Shaping a minibinder for a CesT family chaperone

An exposed strand and a neighbouring loop pose a mixed chemical problem: a binder has to satisfy backbone hydrogen bonds while covering nonpolar side chains that lie among polar and charged ones. Here that surface belonged to a CesT family type III secretion system chaperone from Arsenophonus, and the binder was an 82-residue minibinder.

Target sequence: MRDEFAAQLTLLYENIGLQLPINFNQIDFSIRVDGKFSVRLIEYPVGRLVLCTVLQTISQEKILELMKFNLINHQMHQPVLAISDDKQLVIWQGFTDMVFSEKNLIGRFDEFVQFSELMLEIIA

Starting binder: RKFEPEVPEVDETLESEEVELDDEGNSALIEKVKDKDGKEFYLVAFYRKDKDGSKSVYAQSEVDIDEYTLEELKEKVKKYAQ

Predicted starting complex, target first:
């Protein structure tokens, strides 16, 4: 795990009242939100943060309903909707900004969580 | 929003030990667990006591079974929580 990625995780965990696990063998970092869904924190590529939420399986009709969130791209920062091989709704977002400030990181995480909450409400 | 560490899937809890960390109600729970694939490991959860008297988990670690004995792990947990 790169020092930059570890620093980002530490900042995020502290901001939400948690403490980063100390075990150096920990490769999965995941945060449970309101007991309703989990946000995975993935290093990809090296030194970079990707956020990923996996929700429940959804029907083809619901998939079509959600496609509007991918079709219109007014902002480059919108999370990406995808469907897993098991037909679960996947929400992910990588950070393309080469310069992270602490404020930007926290804000982007909060926006991603908010978007994930919205998707959960739509498919519920 | 309430944020908590994600808890791994555990098929069986084999041993359980609670460790007091301080006089303010903070504690750790060390469990020897087995997942669905039969892999054994220690699951360590750190709790703080909220002002309303309830406890909330604020950290969690998975520790390989071969890295420490239970007694060694208890001591590491106490030192690390300081």
């Amino acid at each position: 795990m790169r020092d930059e990625f570890a620093a980002q995780l530490t900042l995020l965990y502290e901001n939400i009242g948690l403490q980063l696990p100390i075990n150096f063998n920990q490769i999965d970092f995941s945060i449970r939100v309101d007991g309703k869904f989990s946000v995975r924190l993935i290093e990809y590529p090296v030194g970079r943060l990707v956020l990923c939420t996996v929700l429940q399986t959804i029907s083809q009709e619901k998939i079509l309903e959600l496609m509007k969130f991918n079709l219109i791209n007014h902002q480059m920062h919108q999370p990406v909707l995808a469907i897993s091989d098991d037909k679960q709704l996947v929400i992910w977002q990588g950070f393309t900004d080469m310069v992270f400030s602490e404020k930007n990181l926290i804000g982007r995480f909060d926006e991603f969580v908010q978007f994930s909450e919205l998707m959960l409400e739509i498919i519920a | 929003r309430k944020f908590e560490p994600e808890v791994p899937e555990v098929d069986e809890t084999l041993e359980s030990e609670e460790v007091e960390l301080d006089d303010e109600g903070n504690s750790a729970l060390i469990e020897k667990v087995k997942d669905k694939d039969g892999k054994e490991f220690y699951l360590v959860a750190f709790y703080r006591k909220d002002k309303d008297g309830s406890k909330s988990v604020y950290a969690q670690s998975e520790v390989d079974i071969d890295e420490y004995t239970l007694e060694e792990l208890k001591e590491k947990v106490k030192k690390y929580a300081q």

All structures and binding changes here were computed, not measured. Each mutant was made from the incumbent, the best design at that point, and compared with it. Mutations were always in the binder, and target residues are identified as such.

The first mutant was E4→V + E6→T. E4, on strand 1, paired its backbone with target R32, while E6, in the following loop, paired with target S30 and hydrogen-bonded to target S38. With these mutations in place, the binder was predicted to far outperform the starting design, and it became the incumbent. Those contacts survived, V4 packed against target R32, and T6 added hydrogen bonds along target S30, I31 and R32. Binder S61 also gained contact with target P21 and I22. Both new residues are β-branched and favor an extended backbone, which may have steadied the strand pairing.

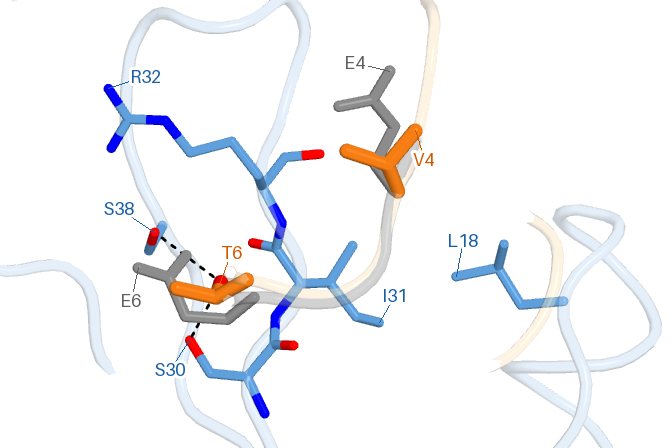
E4→V and E6→T beside target S30, I31, R32 and S38, with old side chains gray, new ones orange and target residues blue. Here and below, any dashes link polar atoms that lie close in one sampled model; only those that persist from model to model count as bonds in the text.

S61→A + K76→L altered strand 5 and helix 1. S61 had touched target P21 and bonded to the backbone of target I22, a residue on which K76 also rested. Following these mutations, the binder was expected to bind much less tightly. Both new side chains met target F24, and binder Y80 lost target I22. The target loop apparently sat differently, though neither mutation could be singled out.

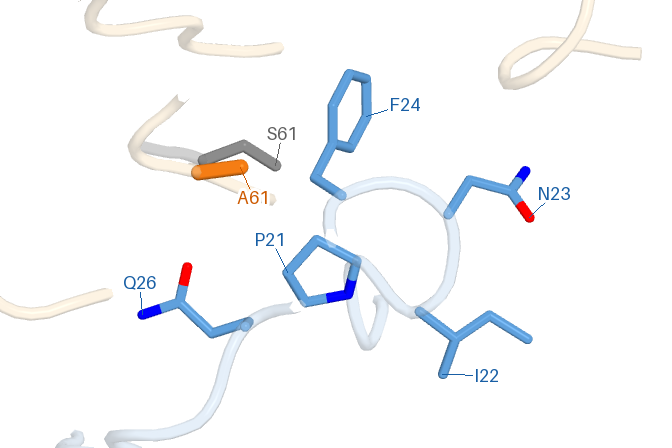
S61→A beside target P21, I22 and F24.

K76→L + Y80→F changed two helix residues that lay against target I22; Y80 also hydrogen-bonded to target Q19 and the backbone of target L20. With this pair, predicted affinity fell sharply. F80 lay along target Q19 through I22, while L76 only grazed target N23, and the binder's S61 and E62 lost hydrogen bonds to the target loop. In this combination, added packing seemingly did not repay the lost polar contacts.

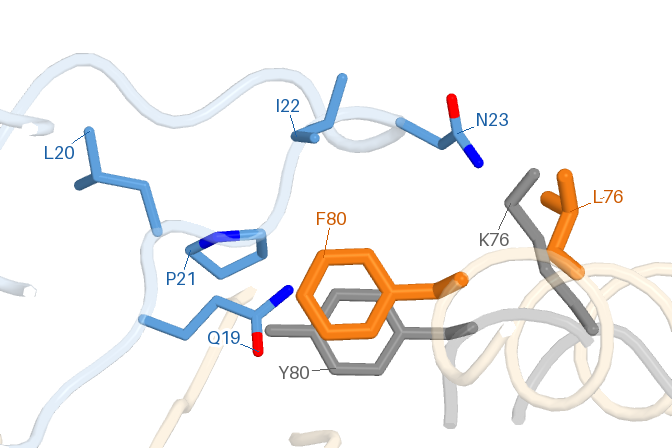
K76→L and Y80→F along target Q19 through N23.

P5→A + Y58→R replaced a strand 1 proline that covered target L18 and a strand 5 tyrosine that held target Q19 through packing and backbone pairing. Modelled affinity afterward stood far below that of the incumbent. The mutant could not be placed reliably on the target, so its contacts offered no explanation.

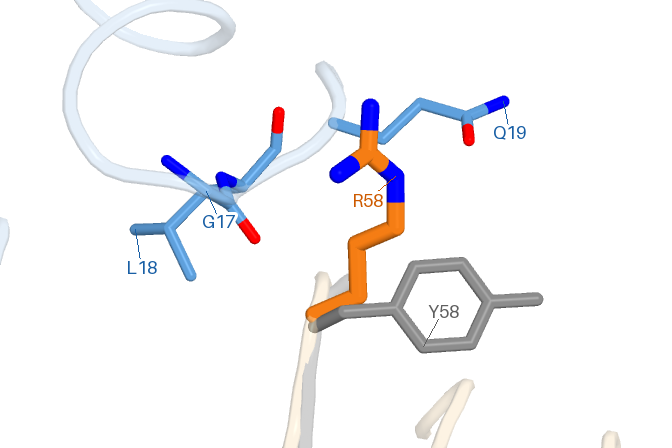
Y58→R near target G17, L18 and Q19, with the mutant laid onto the earlier design's pose.

In F46→Y + Y80→H, both original rings, on strand 4 and helix 1, had leaned on target I22. With these in place, the binder was predicted to underperform the incumbent by a wide margin. Y46 hardly reached the target. H80 contacted target P21 and I22 but gave up target Q19 and L20. More polar rings may have been a poor match for this largely nonpolar stretch.

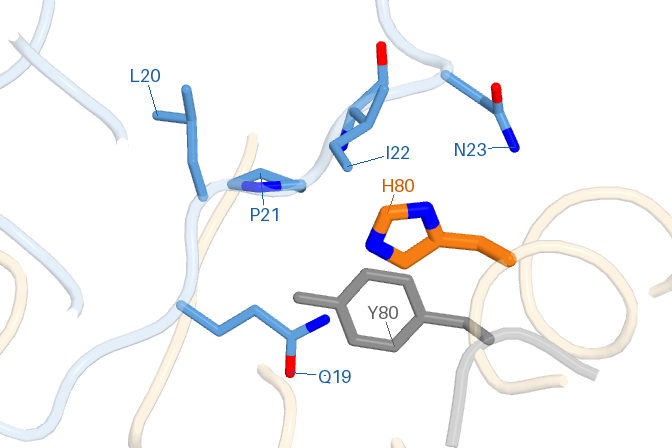
Y80→H beside target Q19, P21 and I22.

R48→K + Y58→V changed the strand 4 arginine that bonded to the backbone of target G17, along with the tyrosine on target Q19. Following this, much weaker binding was predicted. K48 found no lasting partner, and V58 kept the backbone pairing without the packing. Retaining charge and backbone bonds was apparently insufficient without arginine's reach or tyrosine's broad face.

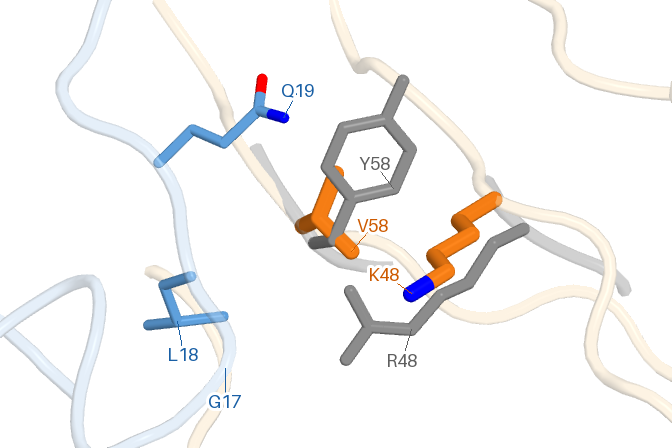
R48→K and Y58→V beside target G17, L18 and Q19.

Next came Y58→H + E62→Y + V77→M. Y58 had paired with target Q19, E62 on the same strand had a backbone hydrogen bond to target N23, and helix residue V77 brushed target I22. With these mutations, computed affinity dropped steeply. No dependable bound structure emerged, leaving the cause open.

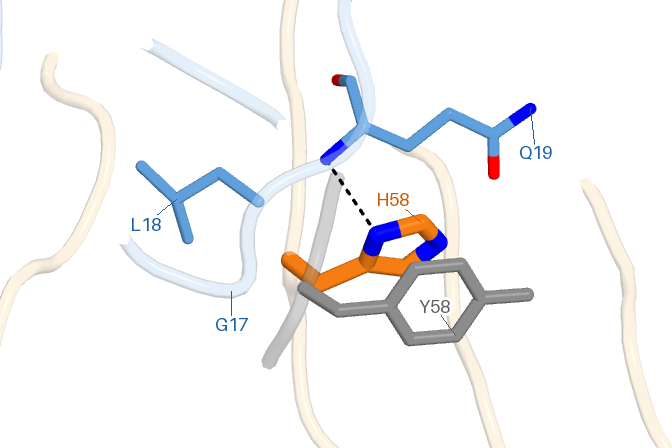
Y58→H near target G17, L18 and Q19.

R1→Y + R48→N + Y58→E removed the terminal arginine, which lay on target V113 and formed a salt bridge with target E117, plus the side chains meeting target G17 and Q19. Predicted affinity stood well below the incumbent's. The binding geometry was uncertain, although stripping positive charge from an already acidic binder might have been unhelpful near the target's acidic residues.

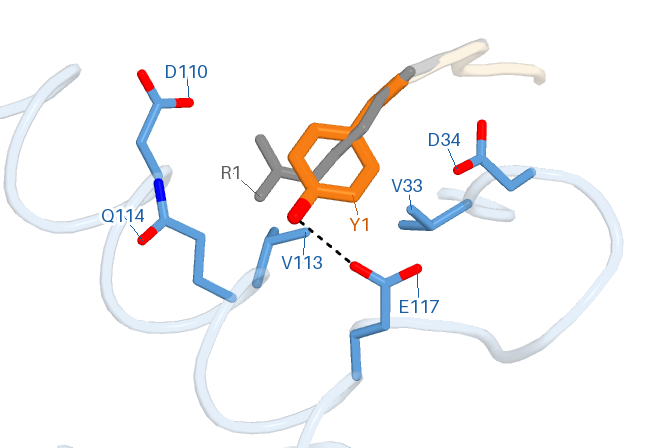
R1→Y near target D110, V113 and E117.

R1→V + E62→T also replaced that salt-bridging arginine, now with the residue bonded to target N23. With both in place, the binder was predicted to underperform the incumbent. V1 only skimmed target V33 and D34, and T62 scarcely met target Q26. A short, neutral valine cannot replace an ion pair with the target helix, which plausibly contributed.

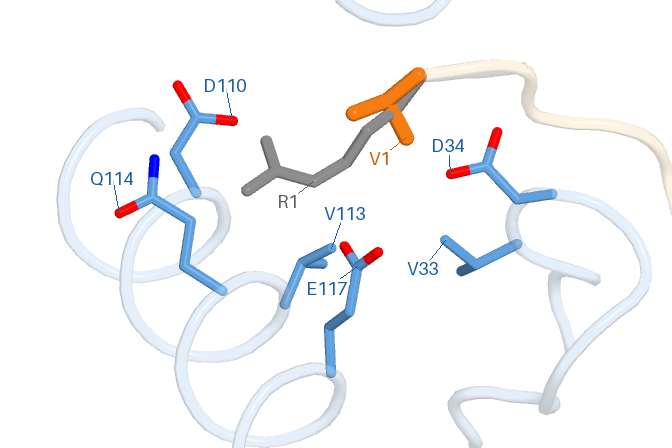
R1→V among target V33, D34, V113 and E117.

S61→Y + Y80→S exchanged a small residue on target P21 and I22 with a large one spanning target Q19, L20 and I22. Following the swap, the binder was expected to hold the target far less tightly. Y61 lay against target P21 and F24, but S80 made no stable contact. A ring on the strand apparently could not stand in for one on the helix.

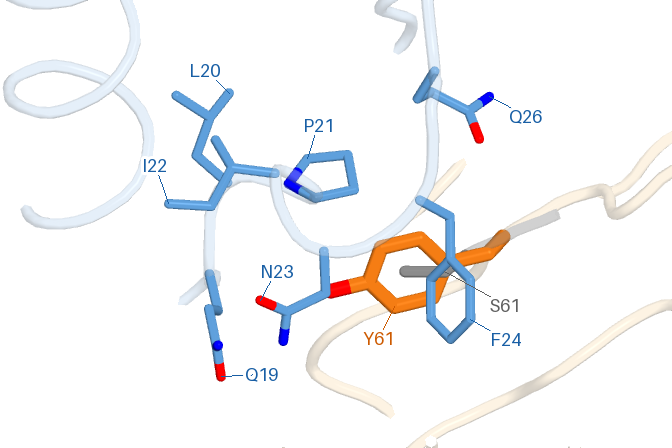
S61→Y beside target P21, I22 and F24.

Q60→M + K76→V + Y80→G changed a strand 5 residue at the fringe of target P21 and the two helix residues resting on target I22. With these, modelled affinity fell a long way. M60 remained peripheral, V76 met target F24, and G80 had no persistent contact. Glycine removed the packing surface and may also have loosened the helix.

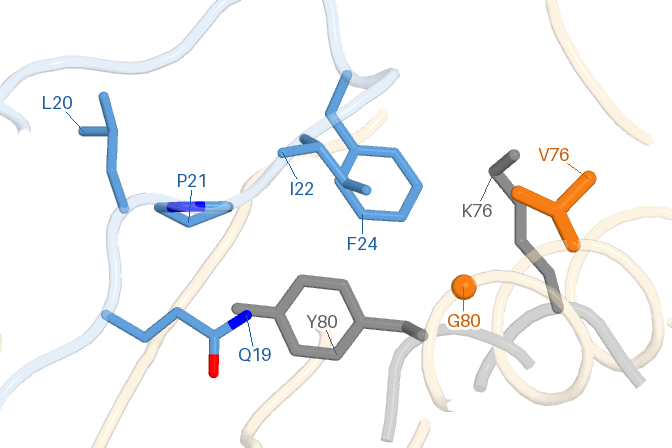
K76→V and Y80→G near target Q19, I22 and F24.

K76→I + Y80→L put aliphatic side chains at those same helix positions over target I22. Predicted affinity then stood below that of the incumbent. L80 retained target I22 but lost target Q19 and L20, and I76 just reached target F24. Leucine's remaining packing may explain why this loss was milder than those involving serine or glycine at position 80.

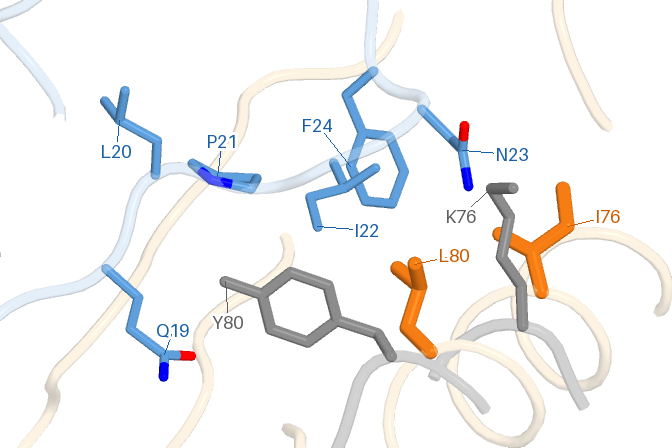
K76→I and Y80→L along target Q19 through F24.

R1→N + F46→I + Y80→Q replaced the partner of target E117 and two rings touching target I22. With these in place, the binder was computed to fall far short of the incumbent. Its position on the target was unresolved, so blaming the missing charge or rings would be conjecture.

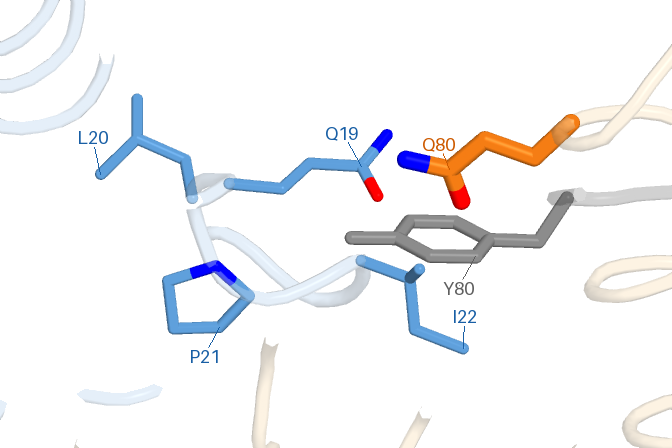
Y80→Q beside target Q19, L20, P21 and I22.

T6→K + S61→A + Y80→F replaced three hydroxyl-bearing residues. T6 had hydrogen-bonded to target S30 through R32 and S38, S61 to target I22, and Y80 to target Q19 and L20. Following these mutations, the binder was predicted to bind much more tightly, and it became the incumbent. K6 kept the backbone pairing with target S30 and lay against target S30 and S38. The binder's F46, A61 and F80 gathered around target F24, with F80 also covering target Q19 through P21. Binder K76 left target I22 to bond with the backbone of target N23, and binder E67 bonded to target N25.

A nonpolar pocket for target F24 may have outweighed the lost hydrogen bonds. S61→A and Y80→F had each fared badly alongside K76→L, so their value may have depended on each other, on keeping K76, or on K6. No mutant separated these possibilities.

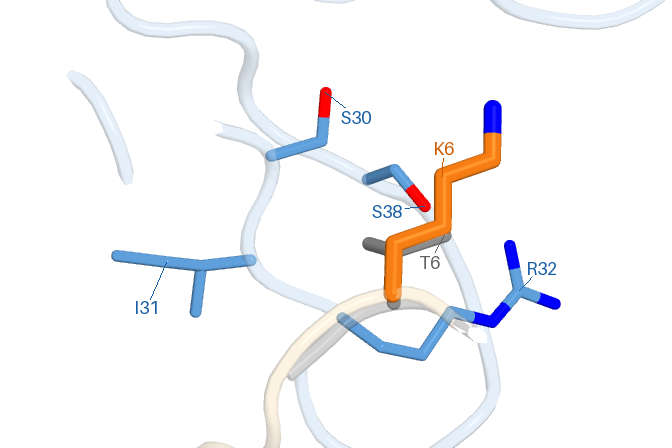
T6→K beside target S30, I31, R32 and S38.

On this new background, Y58→N + E62→L + V63→Y altered strand 5, where Y58 paired with target Q19, E62 now had a backbone bond to target Q26, and V63 lightly touched target F24. With these, predicted affinity fell heavily. There was no trustworthy pose from which to read a cause.

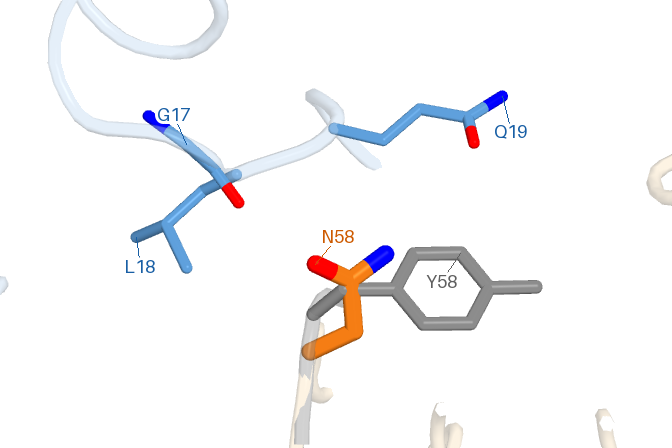
Y58→N near target G17, L18 and Q19, with the mutant superimposed on the earlier design's pose.

F3→V + R48→Y + Q60→V changed the strand 1 ring nestled among target I16, I31, V33 and F109, the arginine bonded to target G17, and a glutamine near target P21 and Q26. Computed affinity stood far beneath the incumbent's. V3 reached only target I16, Y48 held nothing consistently, and binder R1 switched its salt bridge from target E117 to target D110. An underfilled hydrophobic pocket was one likely cost.

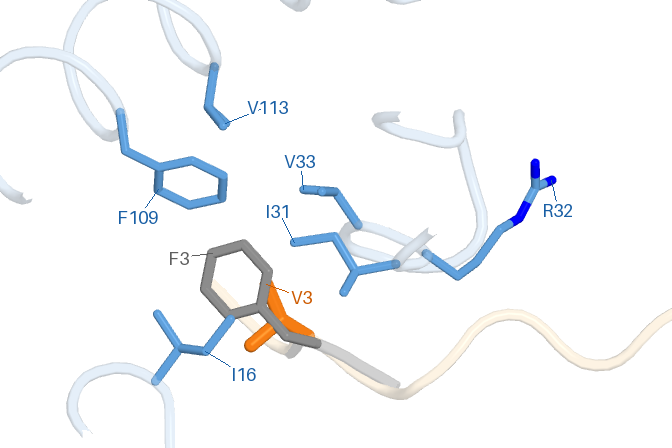
F3→V among target I16, I31, V33 and F109.

F3→Y + K76→L added a hydroxyl to the ring in that pocket and replaced the lysine contacting target N23 and F24. With both in place, the binder was predicted to trail the incumbent badly. Y3 kept the same neighbours, while L76 retained target F24 but lost target N23. Burying a hydroxyl, losing the lysine's hydrogen bond, or both could have been responsible.

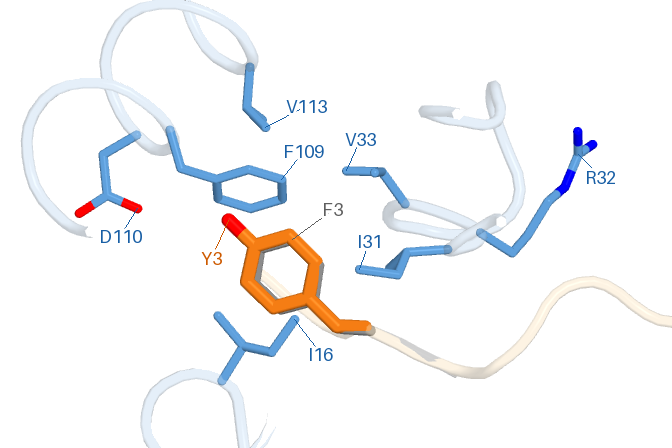
F3→Y among target I16, I31, V33 and F109.

E62→L + F80→V replaced the residue bonded to target Q26 and the ring covering target Q19, L20, P21 and F24. Following this pair, far weaker binding was expected. No reliable complex was obtained, though valine's small size and modest helix preference made it a plausible liability.

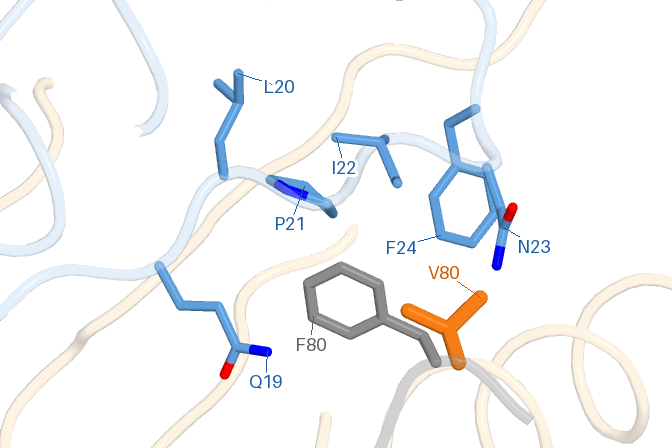
F80→V along target Q19 through F24.

The best design overall was therefore the T6→K + S61→A + Y80→F mutant. It differed from the start by E4→V + E6→K + S61→A + Y80→F and was predicted to bind far better, through a confidently modelled interface.

Final binder: RKFVPKVPEVDETLESEEVELDDEGNSALIEKVKDKDGKEFYLVAFYRKDKDGSKSVYAQAEVDIDEYTLEELKEKVKKFAQ

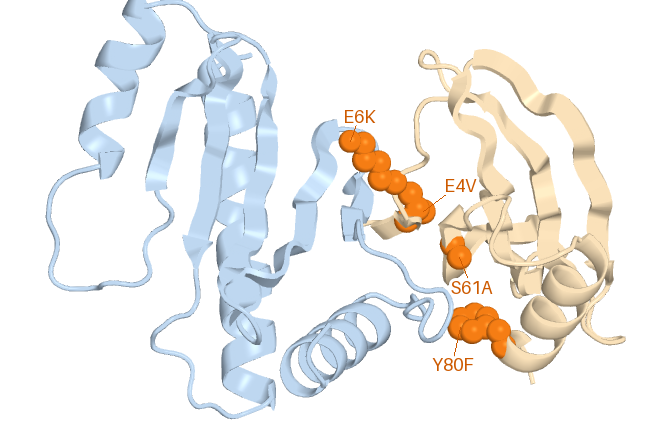
The final complex, with the target pale blue, the binder pale orange and side chains that differ from the start as orange spheres.

The predictions favored a binder that held both the target's strand and its loop. Along the strand, that meant backbone pairing from binder positions 2, 4 and 6 to target D34, R32 and S30, with valine at 4 and lysine or threonine at 6 preferred over the pair of glutamates. Binder F3 supplied a full-sized nonpolar ring for the pocket, P5 covered target L18, and R1 offered a positive charge to target E117.

Along the loop, the predictions favored binder R48 reaching the backbone of target G17 and Y58 lying on target Q19. Target F24 was best accommodated by the binder's aromatic F46 and F80, small A61 and nonpolar V77, with K76 providing both packing and a hydrogen bond beside them. The changes to avoid were shrinking or hydroxylating F3, putting a small or non-aromatic residue at 80, and replacing R1, R48, Y58 or K76. Every mutant carrying one lost predicted affinity, though always alongside other mutations, so these preferences are best applied in combination.